# Mutating an antibody Fv against the ferredoxin YfaE

The target was the bacterial 2Fe-2S ferredoxin YfaE: MKVYQVHLKQRQQTLLHDNQISLLENLEQHQIAHEYQCRSGYCGACRAKMLQGSVRYRQPPLAFLQPDEILLCCCQLEQDIVLDL

The starting Fv, with heavy (HC) and light (LC) chains each numbered sequentially: VH: QVQLQQSGPRLVRPSQTLSLTCAISGDSVSSPKSVWSWIRQSPSRGLEWLGRTAYSGNWYNDYAVSVKSRITVNPDTSRNQFTLQLNSVTPEDTALYYCARMRYDGDEESGPYFDYWGQGTLVTVSS VL: QSALTQPASVSGSPGQSITISCTGTSSDLVDLDYVNWYQQHPDKAPKVLLYEVSKRASGVSSRFSGSKSGNTASLTISGLQAEDQADYHCSSNPVGRPEVFGGGTKLTVL

A model of the two together, with the target as the first chain:
Amino acid sequence: MKVYQVHLKQRQQTLLHDNQISLLENLEQHQIAHEYQCRSGYCGACRAKMLQGSVRYRQPPLAFLQPDEILLCCCQLEQDIVLDL
Amino acid sequence: QVQLQQSGPRLVRPSQTLSLTCAISGDSVSSPKSVWSWIRQSPSRGLEWLGRTAYSGNWYNDYAVSVKSRITVNPDTSRNQFTLQLNSVTPEDTALYYCARMRYDGDEESGPYFDYWGQGTLVTVSS
Amino acid sequence: QSALTQPASVSGSPGQSITISCTGTSSDLVDLDYVNWYQQHPDKAPKVLLYEVSKRASGVSSRFSGSKSGNTASLTISGLQAEDQADYHCSSNPVGRPEVFGGGTKLTVL
């Protein structure tokens, strides 16, 4: 299992992430609140802006996204990332 | 066995509202593994996805940019169906309209595709 | 212009193999992992043949196969039969954007 770095630019904080739980859940475990509604890719309430890196999805989410947006609830990291959080 | 049965008028005048219904058997419109879409087909534009409705704790709707200001897709759980309303139609809305189910099963790592389609309804917009 | 480009028509003889291409024309189609193929006979609704580039839907003959290379997905039909004469549509499910369809290809079996 590969471990990635997640840098939160606004918070100046770096987390470790291994894709075993969602990125949204990882943020919650570090007491970082973020919006959500469906947690499954339907609604897009868990959007965040990604400044660097890349993610994938086990299947394309239903929510529409801008090119620099990711869904924290269902993304899988492929690289270290930088979020605008 | 999933079946989608379409109904609705085949002739609509310009500026009026196009309304179509898709009745579902063999599945539920509120199934969290199913996404219900409207797709139309014309000789000039081919197949064109218009919009969808899906249930996952709440109802979520998405619409194609080209029709977003004029379209509504509504589920009806009591009748197990979903509808298309397209307002302010013009002759450019003349097309063969399909409803279709997209399988969206988060437990399977499977890309989405439309596995069941209605029989199609040719709607002509003409004065 | 469609974000997916298909040839307008293709022809082949019974028993031959043919290939139909589906080429992305914009960055919105960079992820060709989610290309689907649909067969449509006259006066019928489309029917899914392949999804995720190369996976066959239930009941679809192994004569239908799919692949991708670069910015192009391909549907190959081997051992052509008269009943293969139909329209063929590719589609893509880009992440975060609506599904798009190619313009369609009419296959004629001579």

All structures and binding effects here were computed, not measured.

## HC Pro32 to Leu

HC Pro32, in CDR-H1, hydrogen-bonded to target Tyr42 through its backbone. In simulations of the complex, the Leu variant was predicted to bind about as favorably as the starting design, which remained the incumbent. Leucine kept the same bond, probably because a main-chain contact depends little on the side chain attached.

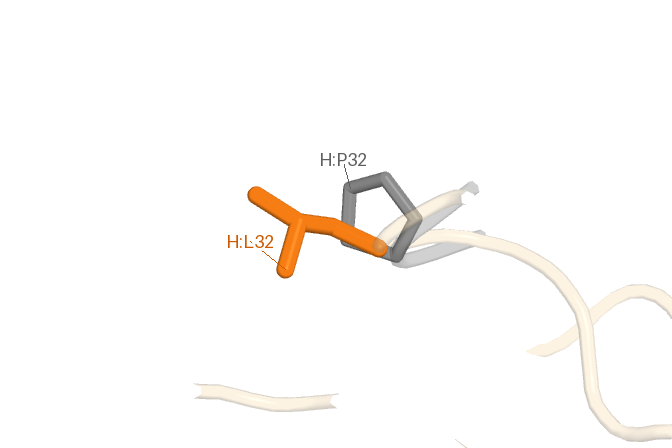
HC Pro32 (gray) to Leu (orange), with no target residue (blue in other close-ups) near enough to draw. Only one of the repeated predictions is pictured each time, with dashes for its possible hydrogen bonds; the discussion ignores those that don't recur across predictions.

## LC Pro98 to Leu

LC Pro98, in CDR-L3, rested against target Phe64. Against the incumbent, leucine here was predicted to leave the Fv a poorer binder. The variant could not be placed reliably on the target, so its contacts were unknown. Proline's compact ring may have both fitted the phenyl ring and held the loop in shape.

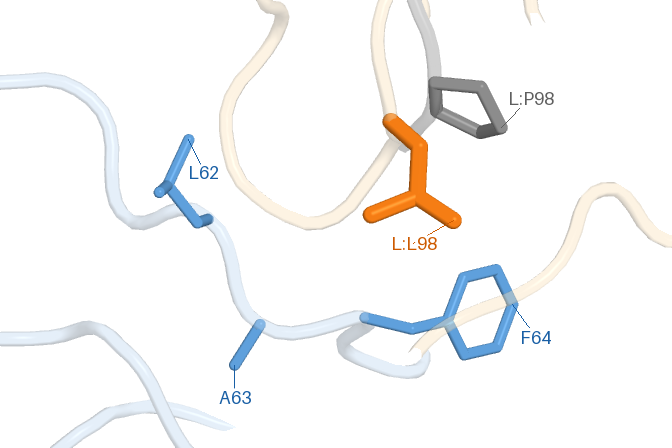
LC Pro98 to Leu, with target Leu62, Ala63 and Phe64.

## HC Tyr60 to Arg

HC Tyr60, in CDR-H2, hydrogen-bonded to target Gln37 and lay against target Cys38, Tyr42 and Cys43. Compared with the incumbent, the Arg variant was predicted to bind more weakly. No trustworthy structure emerged, but a flexible, charged chain was plausibly a poor substitute for a flat ring on this patch.

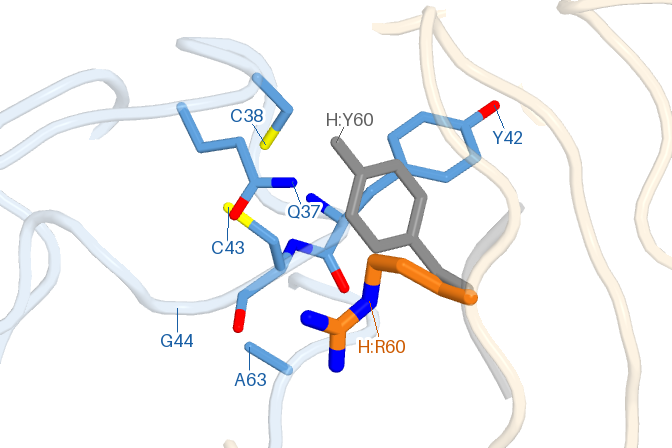
HC Tyr60 to Arg, overlaid on the earlier design's pose, near target Gln37, Cys38, Tyr42 and Cys43.

## HC Ser56 to His

HC Ser56, also in CDR-H2, touched target Tyr42. For the mutation to His, the model expected binding to rise, and this variant became the incumbent.

Histidine stayed against target Tyr42 and also reached target Ser40, packing against it and forming a hydrogen bond. The imidazole ring offers both a flat surface and polar nitrogens, so it probably suited a spot where an aromatic residue sat near a polar one that serine was too short to reach.

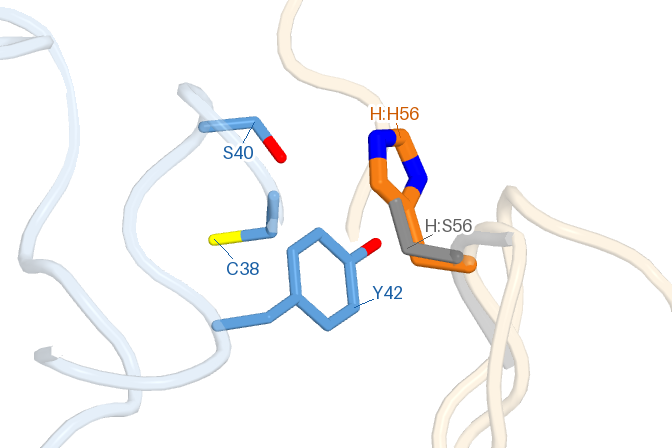
HC Ser56 to His, with target Cys38, Ser40 and Tyr42.

## HC Tyr104 to Ser

HC Tyr104, in CDR-H3, nestled among target Tyr42, Gln59 and Leu62 and hydrogen-bonded to the backbone of target Pro60. In simulations, the Ser variant was predicted to bind far less favorably than the incumbent. Its binding geometry was uncertain. Tyrosine had bridged both target loop segments at the site, and serine, despite keeping a hydroxyl, was probably much too small to span them.

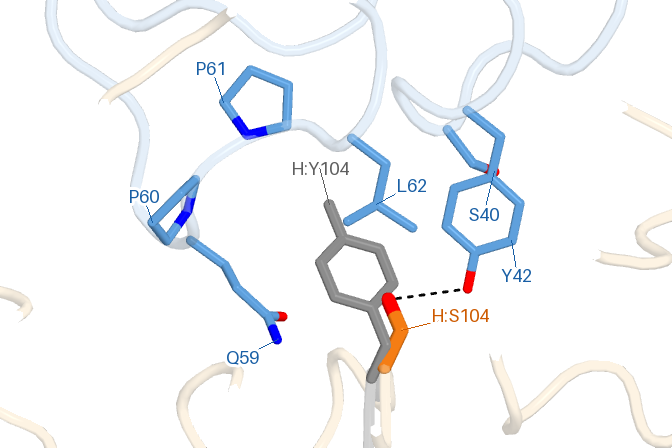
HC Tyr104 to Ser, with target Tyr42, Gln59, Pro60 and Leu62.

## HC Ser110 to Thr

HC Ser110, in CDR-H3, made a backbone hydrogen bond to target Gln59. Threonine was predicted to leave binding essentially unchanged, and the incumbent stayed. The bond persisted, and the extra methyl group apparently found nothing useful to touch.

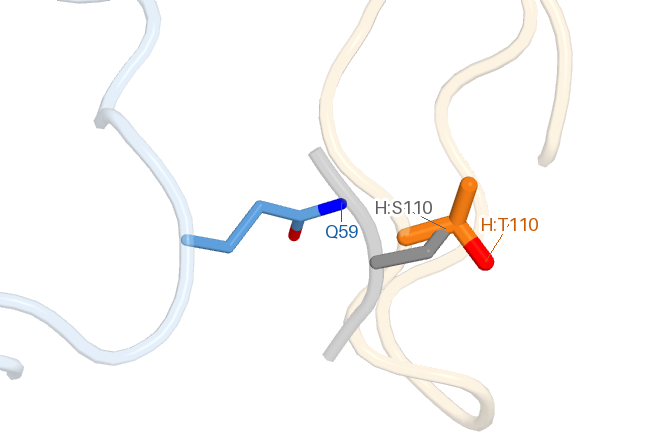
HC Ser110 to Thr, beside target Gln59.

## HC Val35 to Tyr

HC Val35, in CDR-H1, only grazed target Leu62. Set against the incumbent, the Tyr variant came out far weaker in predicted binding. The model settled on no dependable arrangement for it. A light contact need not mean spare room, and the bulky ring may have crowded the target or the neighboring antibody loops.

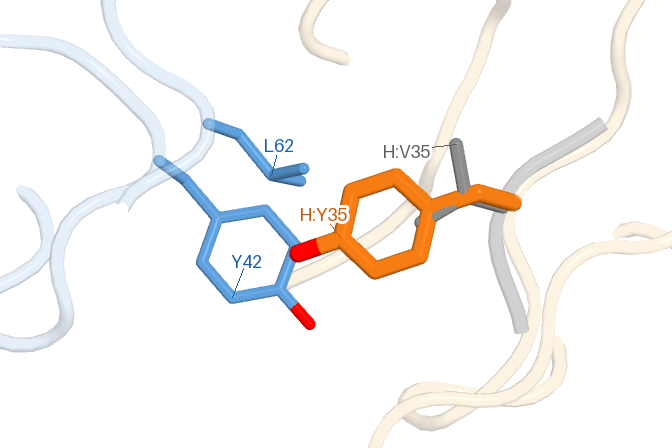
HC Val35 to Tyr, overlaid on the earlier design's pose, with target Tyr42 and Leu62.

## HC Tyr60 to Ile

In the incumbent, HC Tyr60 covered target Cys38, Tyr42 and Cys43. With isoleucine there, the model expected binding to fall.

Isoleucine retained target Tyr42 and Cys43 but lost Cys38. Elsewhere, HC Ala54 lost touch with target Tyr42, while HC Arg52 gained contact with target Phe64. Hydrophobicity alone seemed insufficient, perhaps because a short, branched side chain could not match the ring's broad face.

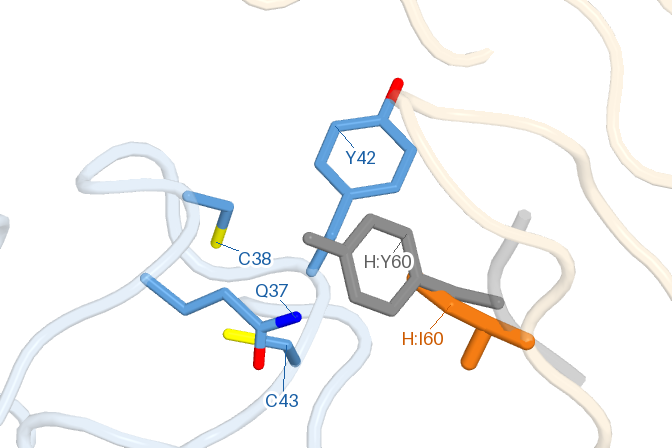
HC Tyr60 to Ile, with target Gln37, Cys38, Tyr42 and Cys43.

## LC Val95 to Tyr

LC Val95, in CDR-L3, sat against target Tyr57 and Pro61. In the simulated complex, the Tyr variant was predicted to bind less favorably than the incumbent. Its placement was too uncertain to read contacts from. Valine may already have filled the space beside those rings, leaving little room for anything larger.

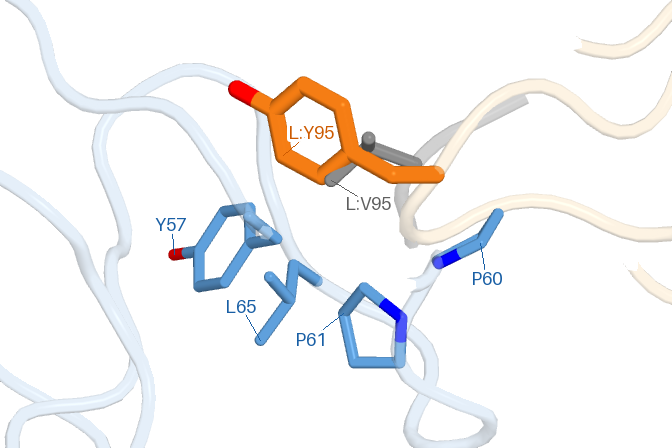
LC Val95 to Tyr, with target Tyr57, Pro60, Pro61 and Leu65.

## LC Tyr34 to Trp

LC Tyr34, in CDR-L1, hydrogen-bonded to the backbone of target Arg58 and leaned on target Pro60. Tryptophan was predicted to make the Fv a better binder, and it joined HC His56 in the new incumbent.

The hydrogen bond disappeared, but the indole spread across target Arg58, Gln59 and Pro60. Broader packing along this loop probably outweighed the lost bond, since polar groups can often bond to water instead.

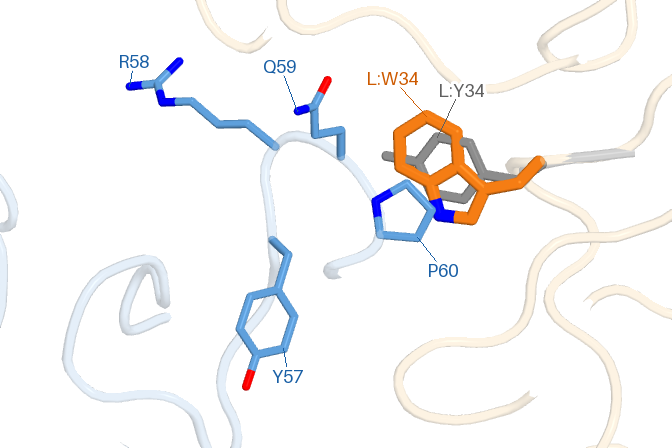
LC Tyr34 to Trp, with target Tyr57, Arg58, Gln59 and Pro60.

## HC Ser110 to Thr, with LC Trp34 present

In the updated incumbent, HC Ser110 merely brushed target Gln59. The Thr variant and the incumbent were predicted to bind about the same, so serine stayed. Threonine's contact was equally marginal, suggesting a peripheral position. HC Tyr60 lost its contact with target Cys38 at no evident cost.

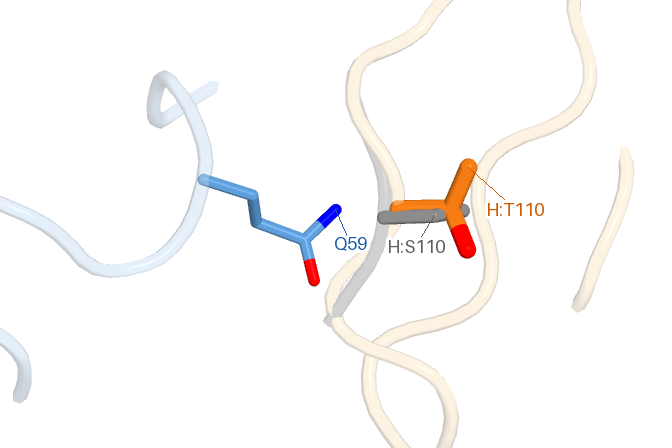
HC Ser110 to Thr, with target Gln59.

## HC Arg52 to Phe

HC Arg52, in CDR-H2, pressed against target Leu62 and hydrogen-bonded to its backbone. For the Phe variant, binding was expected to drop below the incumbent's. Phenylalanine preserved the packing, but its side chain has no hydrogen-bond donor. Losing that bond was the likely cost, even beside a hydrophobic target residue.

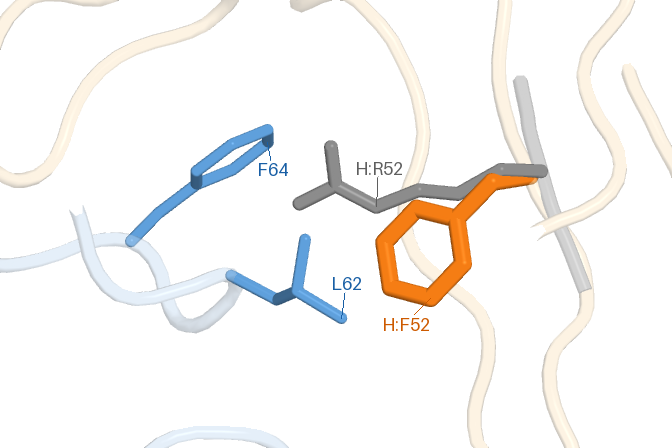
HC Arg52 to Phe, with target Leu62 and Phe64.

## LC Val30 to Arg

LC Val30, in CDR-L1, had no consistent contact with the target. In simulations, the Arg variant was predicted to bind more favorably than the incumbent and replaced it, carrying HC His56 and LC Trp34 along.

Arginine made no lasting contact either, and HC Tyr60 slipped away from target Cys38, so the contacts did not explain the gain. Longer-range electrostatics or an effect on the loop's shape were possibilities only.

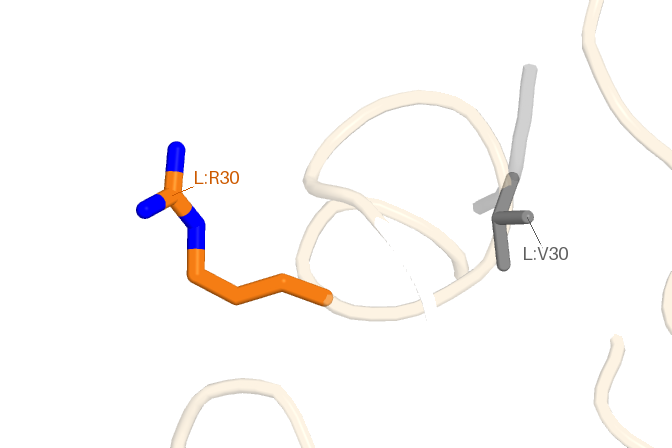
LC Val30 to Arg, with the old binder overlaid on the new pose and no target residue near enough to draw.

## HC Gly106 to Ala

HC Gly106, in CDR-H3, had only a faint contact with target Gln59. Alanine was predicted to leave the Fv about as good a binder as the incumbent and was not kept.

The backbones of HC Ala106, Asp105 and Ser110 gained hydrogen bonds to target Gln59, while HC Ala54 lost contact with target Tyr42. These changes may have offset each other, or the new bonds may have been worth little.

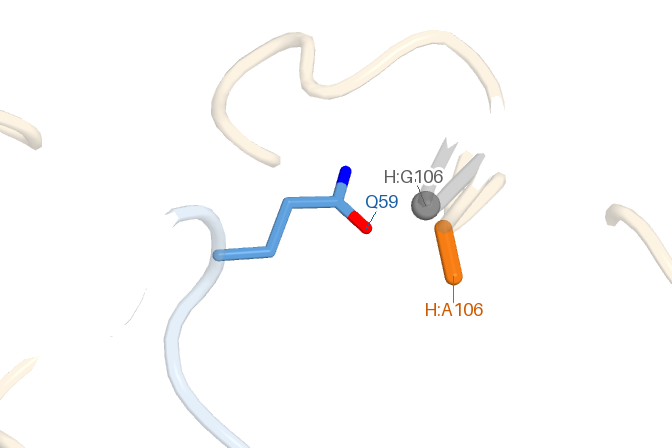
HC Gly106 to Ala, beside target Gln59.

## HC Tyr60 to Arg, in the updated incumbent

By now HC Tyr60 contacted target Tyr42 and Cys43. Versus this incumbent, the Arg variant was again computed to bind more weakly.

This time its contacts could be read. Arginine touched the same residues and hydrogen-bonded to the backbone of target Cys43, and HC Val35 gained packing against target Leu62. The contacts alone thus did not explain the loss. Taken with the Ile variant, it suggested that the rigid aromatic ring itself mattered.

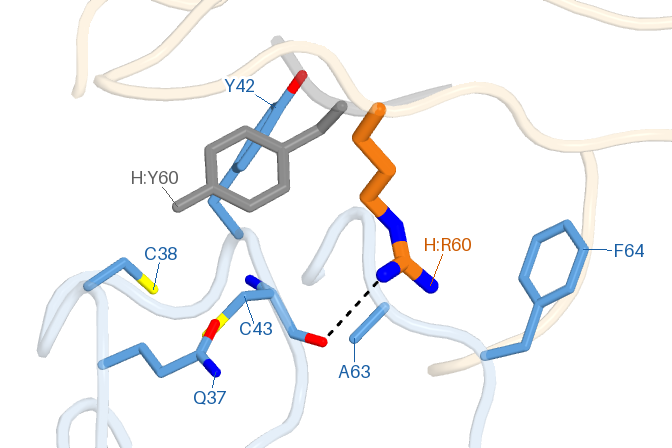
HC Tyr60 to Arg, with target Gln37, Cys38, Tyr42, Cys43, Ala63 and Phe64.

## HC Pro32 to Phe

HC Pro32 still made its backbone hydrogen bond to target Tyr42. For phenylalanine, the model expected binding to hold, and the incumbent was retained. As with leucine, the bond survived and the larger side chain added no contact, consistent with it pointing away from the target.

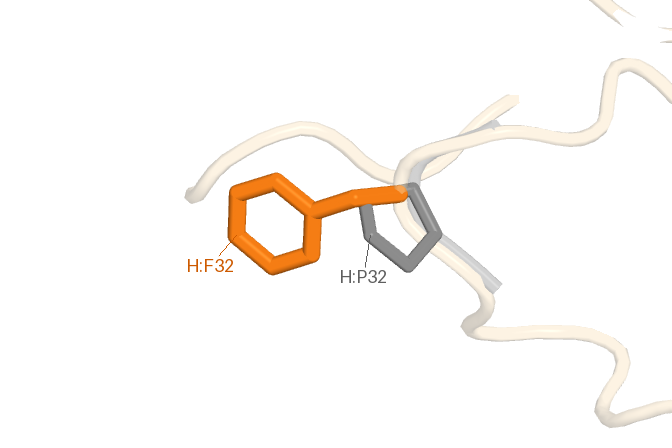
HC Pro32 to Phe, with no target residue close enough to show.

## LC Gly96 to Lys

LC Gly96, in CDR-L3, shared a backbone-to-backbone hydrogen bond with target Leu65. In simulations, the Lys variant was predicted to bind far less favorably than the incumbent.

Lysine kept that bond, packed against target Leu65 and hydrogen-bonded to the backbones of target Pro67 and Glu69. HC Arg52 also gained contact with target Phe64, but LC Val95 came off target Pro61. So large a loss was hard to explain from contacts alone. Glycine may have allowed a loop conformation that lysine strained.

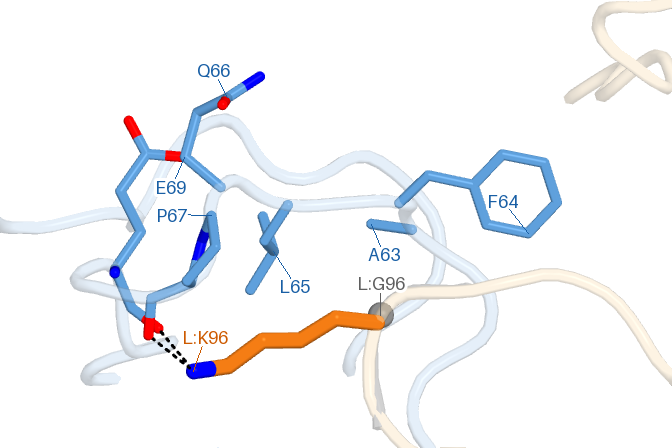
LC Gly96 to Lys, with target Phe64, Leu65, Pro67 and Glu69.

## HC Glu109 to Gln

HC Glu109, in CDR-H3, lay just within reach of target Arg58. Glutamine was predicted to leave binding about unchanged, so the incumbent stood. It made no persistent target contact, while the backbone of HC Gly106 gained a hydrogen bond to target Gln59. The glutamate's charge had apparently contributed little.

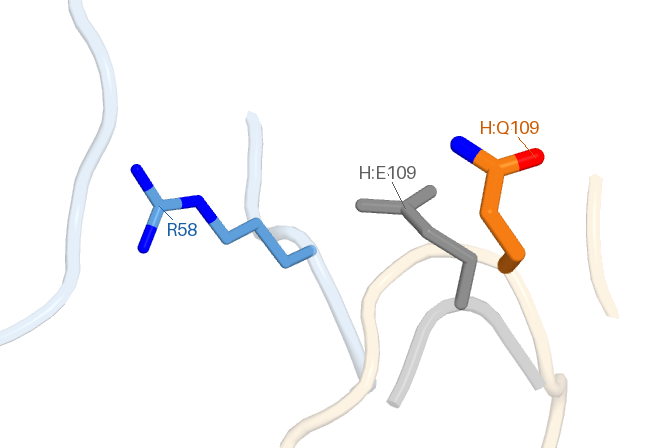
HC Glu109 to Gln, beside target Arg58.

## HC Ser56 to His, LC Tyr34 to Trp and LC Val30 to Arg together

The best design carried these three mutations and was predicted to bind far better than the start, although its interface was modelled with only moderate confidence.

Its sequence: VH: QVQLQQSGPRLVRPSQTLSLTCAISGDSVSSPKSVWSWIRQSPSRGLEWLGRTAYHGNWYNDYAVSVKSRITVNPDTSRNQFTLQLNSVTPEDTALYYCARMRYDGDEESGPYFDYWGQGTLVTVSS VL: QSALTQPASVSGSPGQSITISCTGTSSDLRDLDWVNWYQQHPDKAPKVLLYEVSKRASGVSSRFSGSKSGNTASLTISGLQAEDQADYHCSSNPVGRPEVFGGGTKLTVL

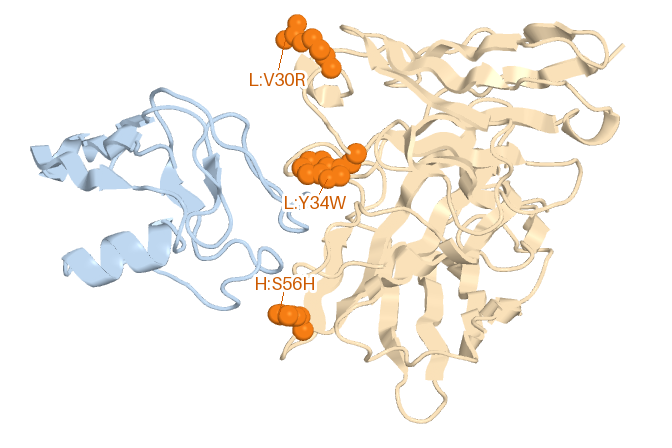
The whole final complex, with the target pale blue, the binder pale orange and the mutated side chains as orange spheres.

## What the predictions favored against YfaE

The modelled interface covered two target loop segments, one around Ser40 to Cys43 and the other from Tyr57 to Leu65. The predictions favored rings against both: tyrosine at HC 104 bridging the segments, tyrosine at HC 60 on target Tyr42 and Cys43, histidine at HC 56 reaching target Ser40, and tryptophan at LC 34, which finished against target Tyr57, Gln59 and Pro60. They also favored arginine at HC 52, bonded to the target backbone, and arginine at LC 30, for reasons that stayed unclear.

Compact residues were preferred elsewhere: valine at HC 35 and LC 95, glycine at LC 96 and proline at LC 98. That proline shared target Phe64 with framework residues HC Trp49 and Asp62, which were never varied. The mutations tried at HC 32, 106, 109 and 110, where contacts were marginal or made through the backbone, had little predicted effect.

Above all, the predictions argued against shrinking HC Tyr104 or putting large side chains at HC Val35 and LC Gly96. They also cautioned against trading a well-fitted ring or glycine for extra hydrogen bonds.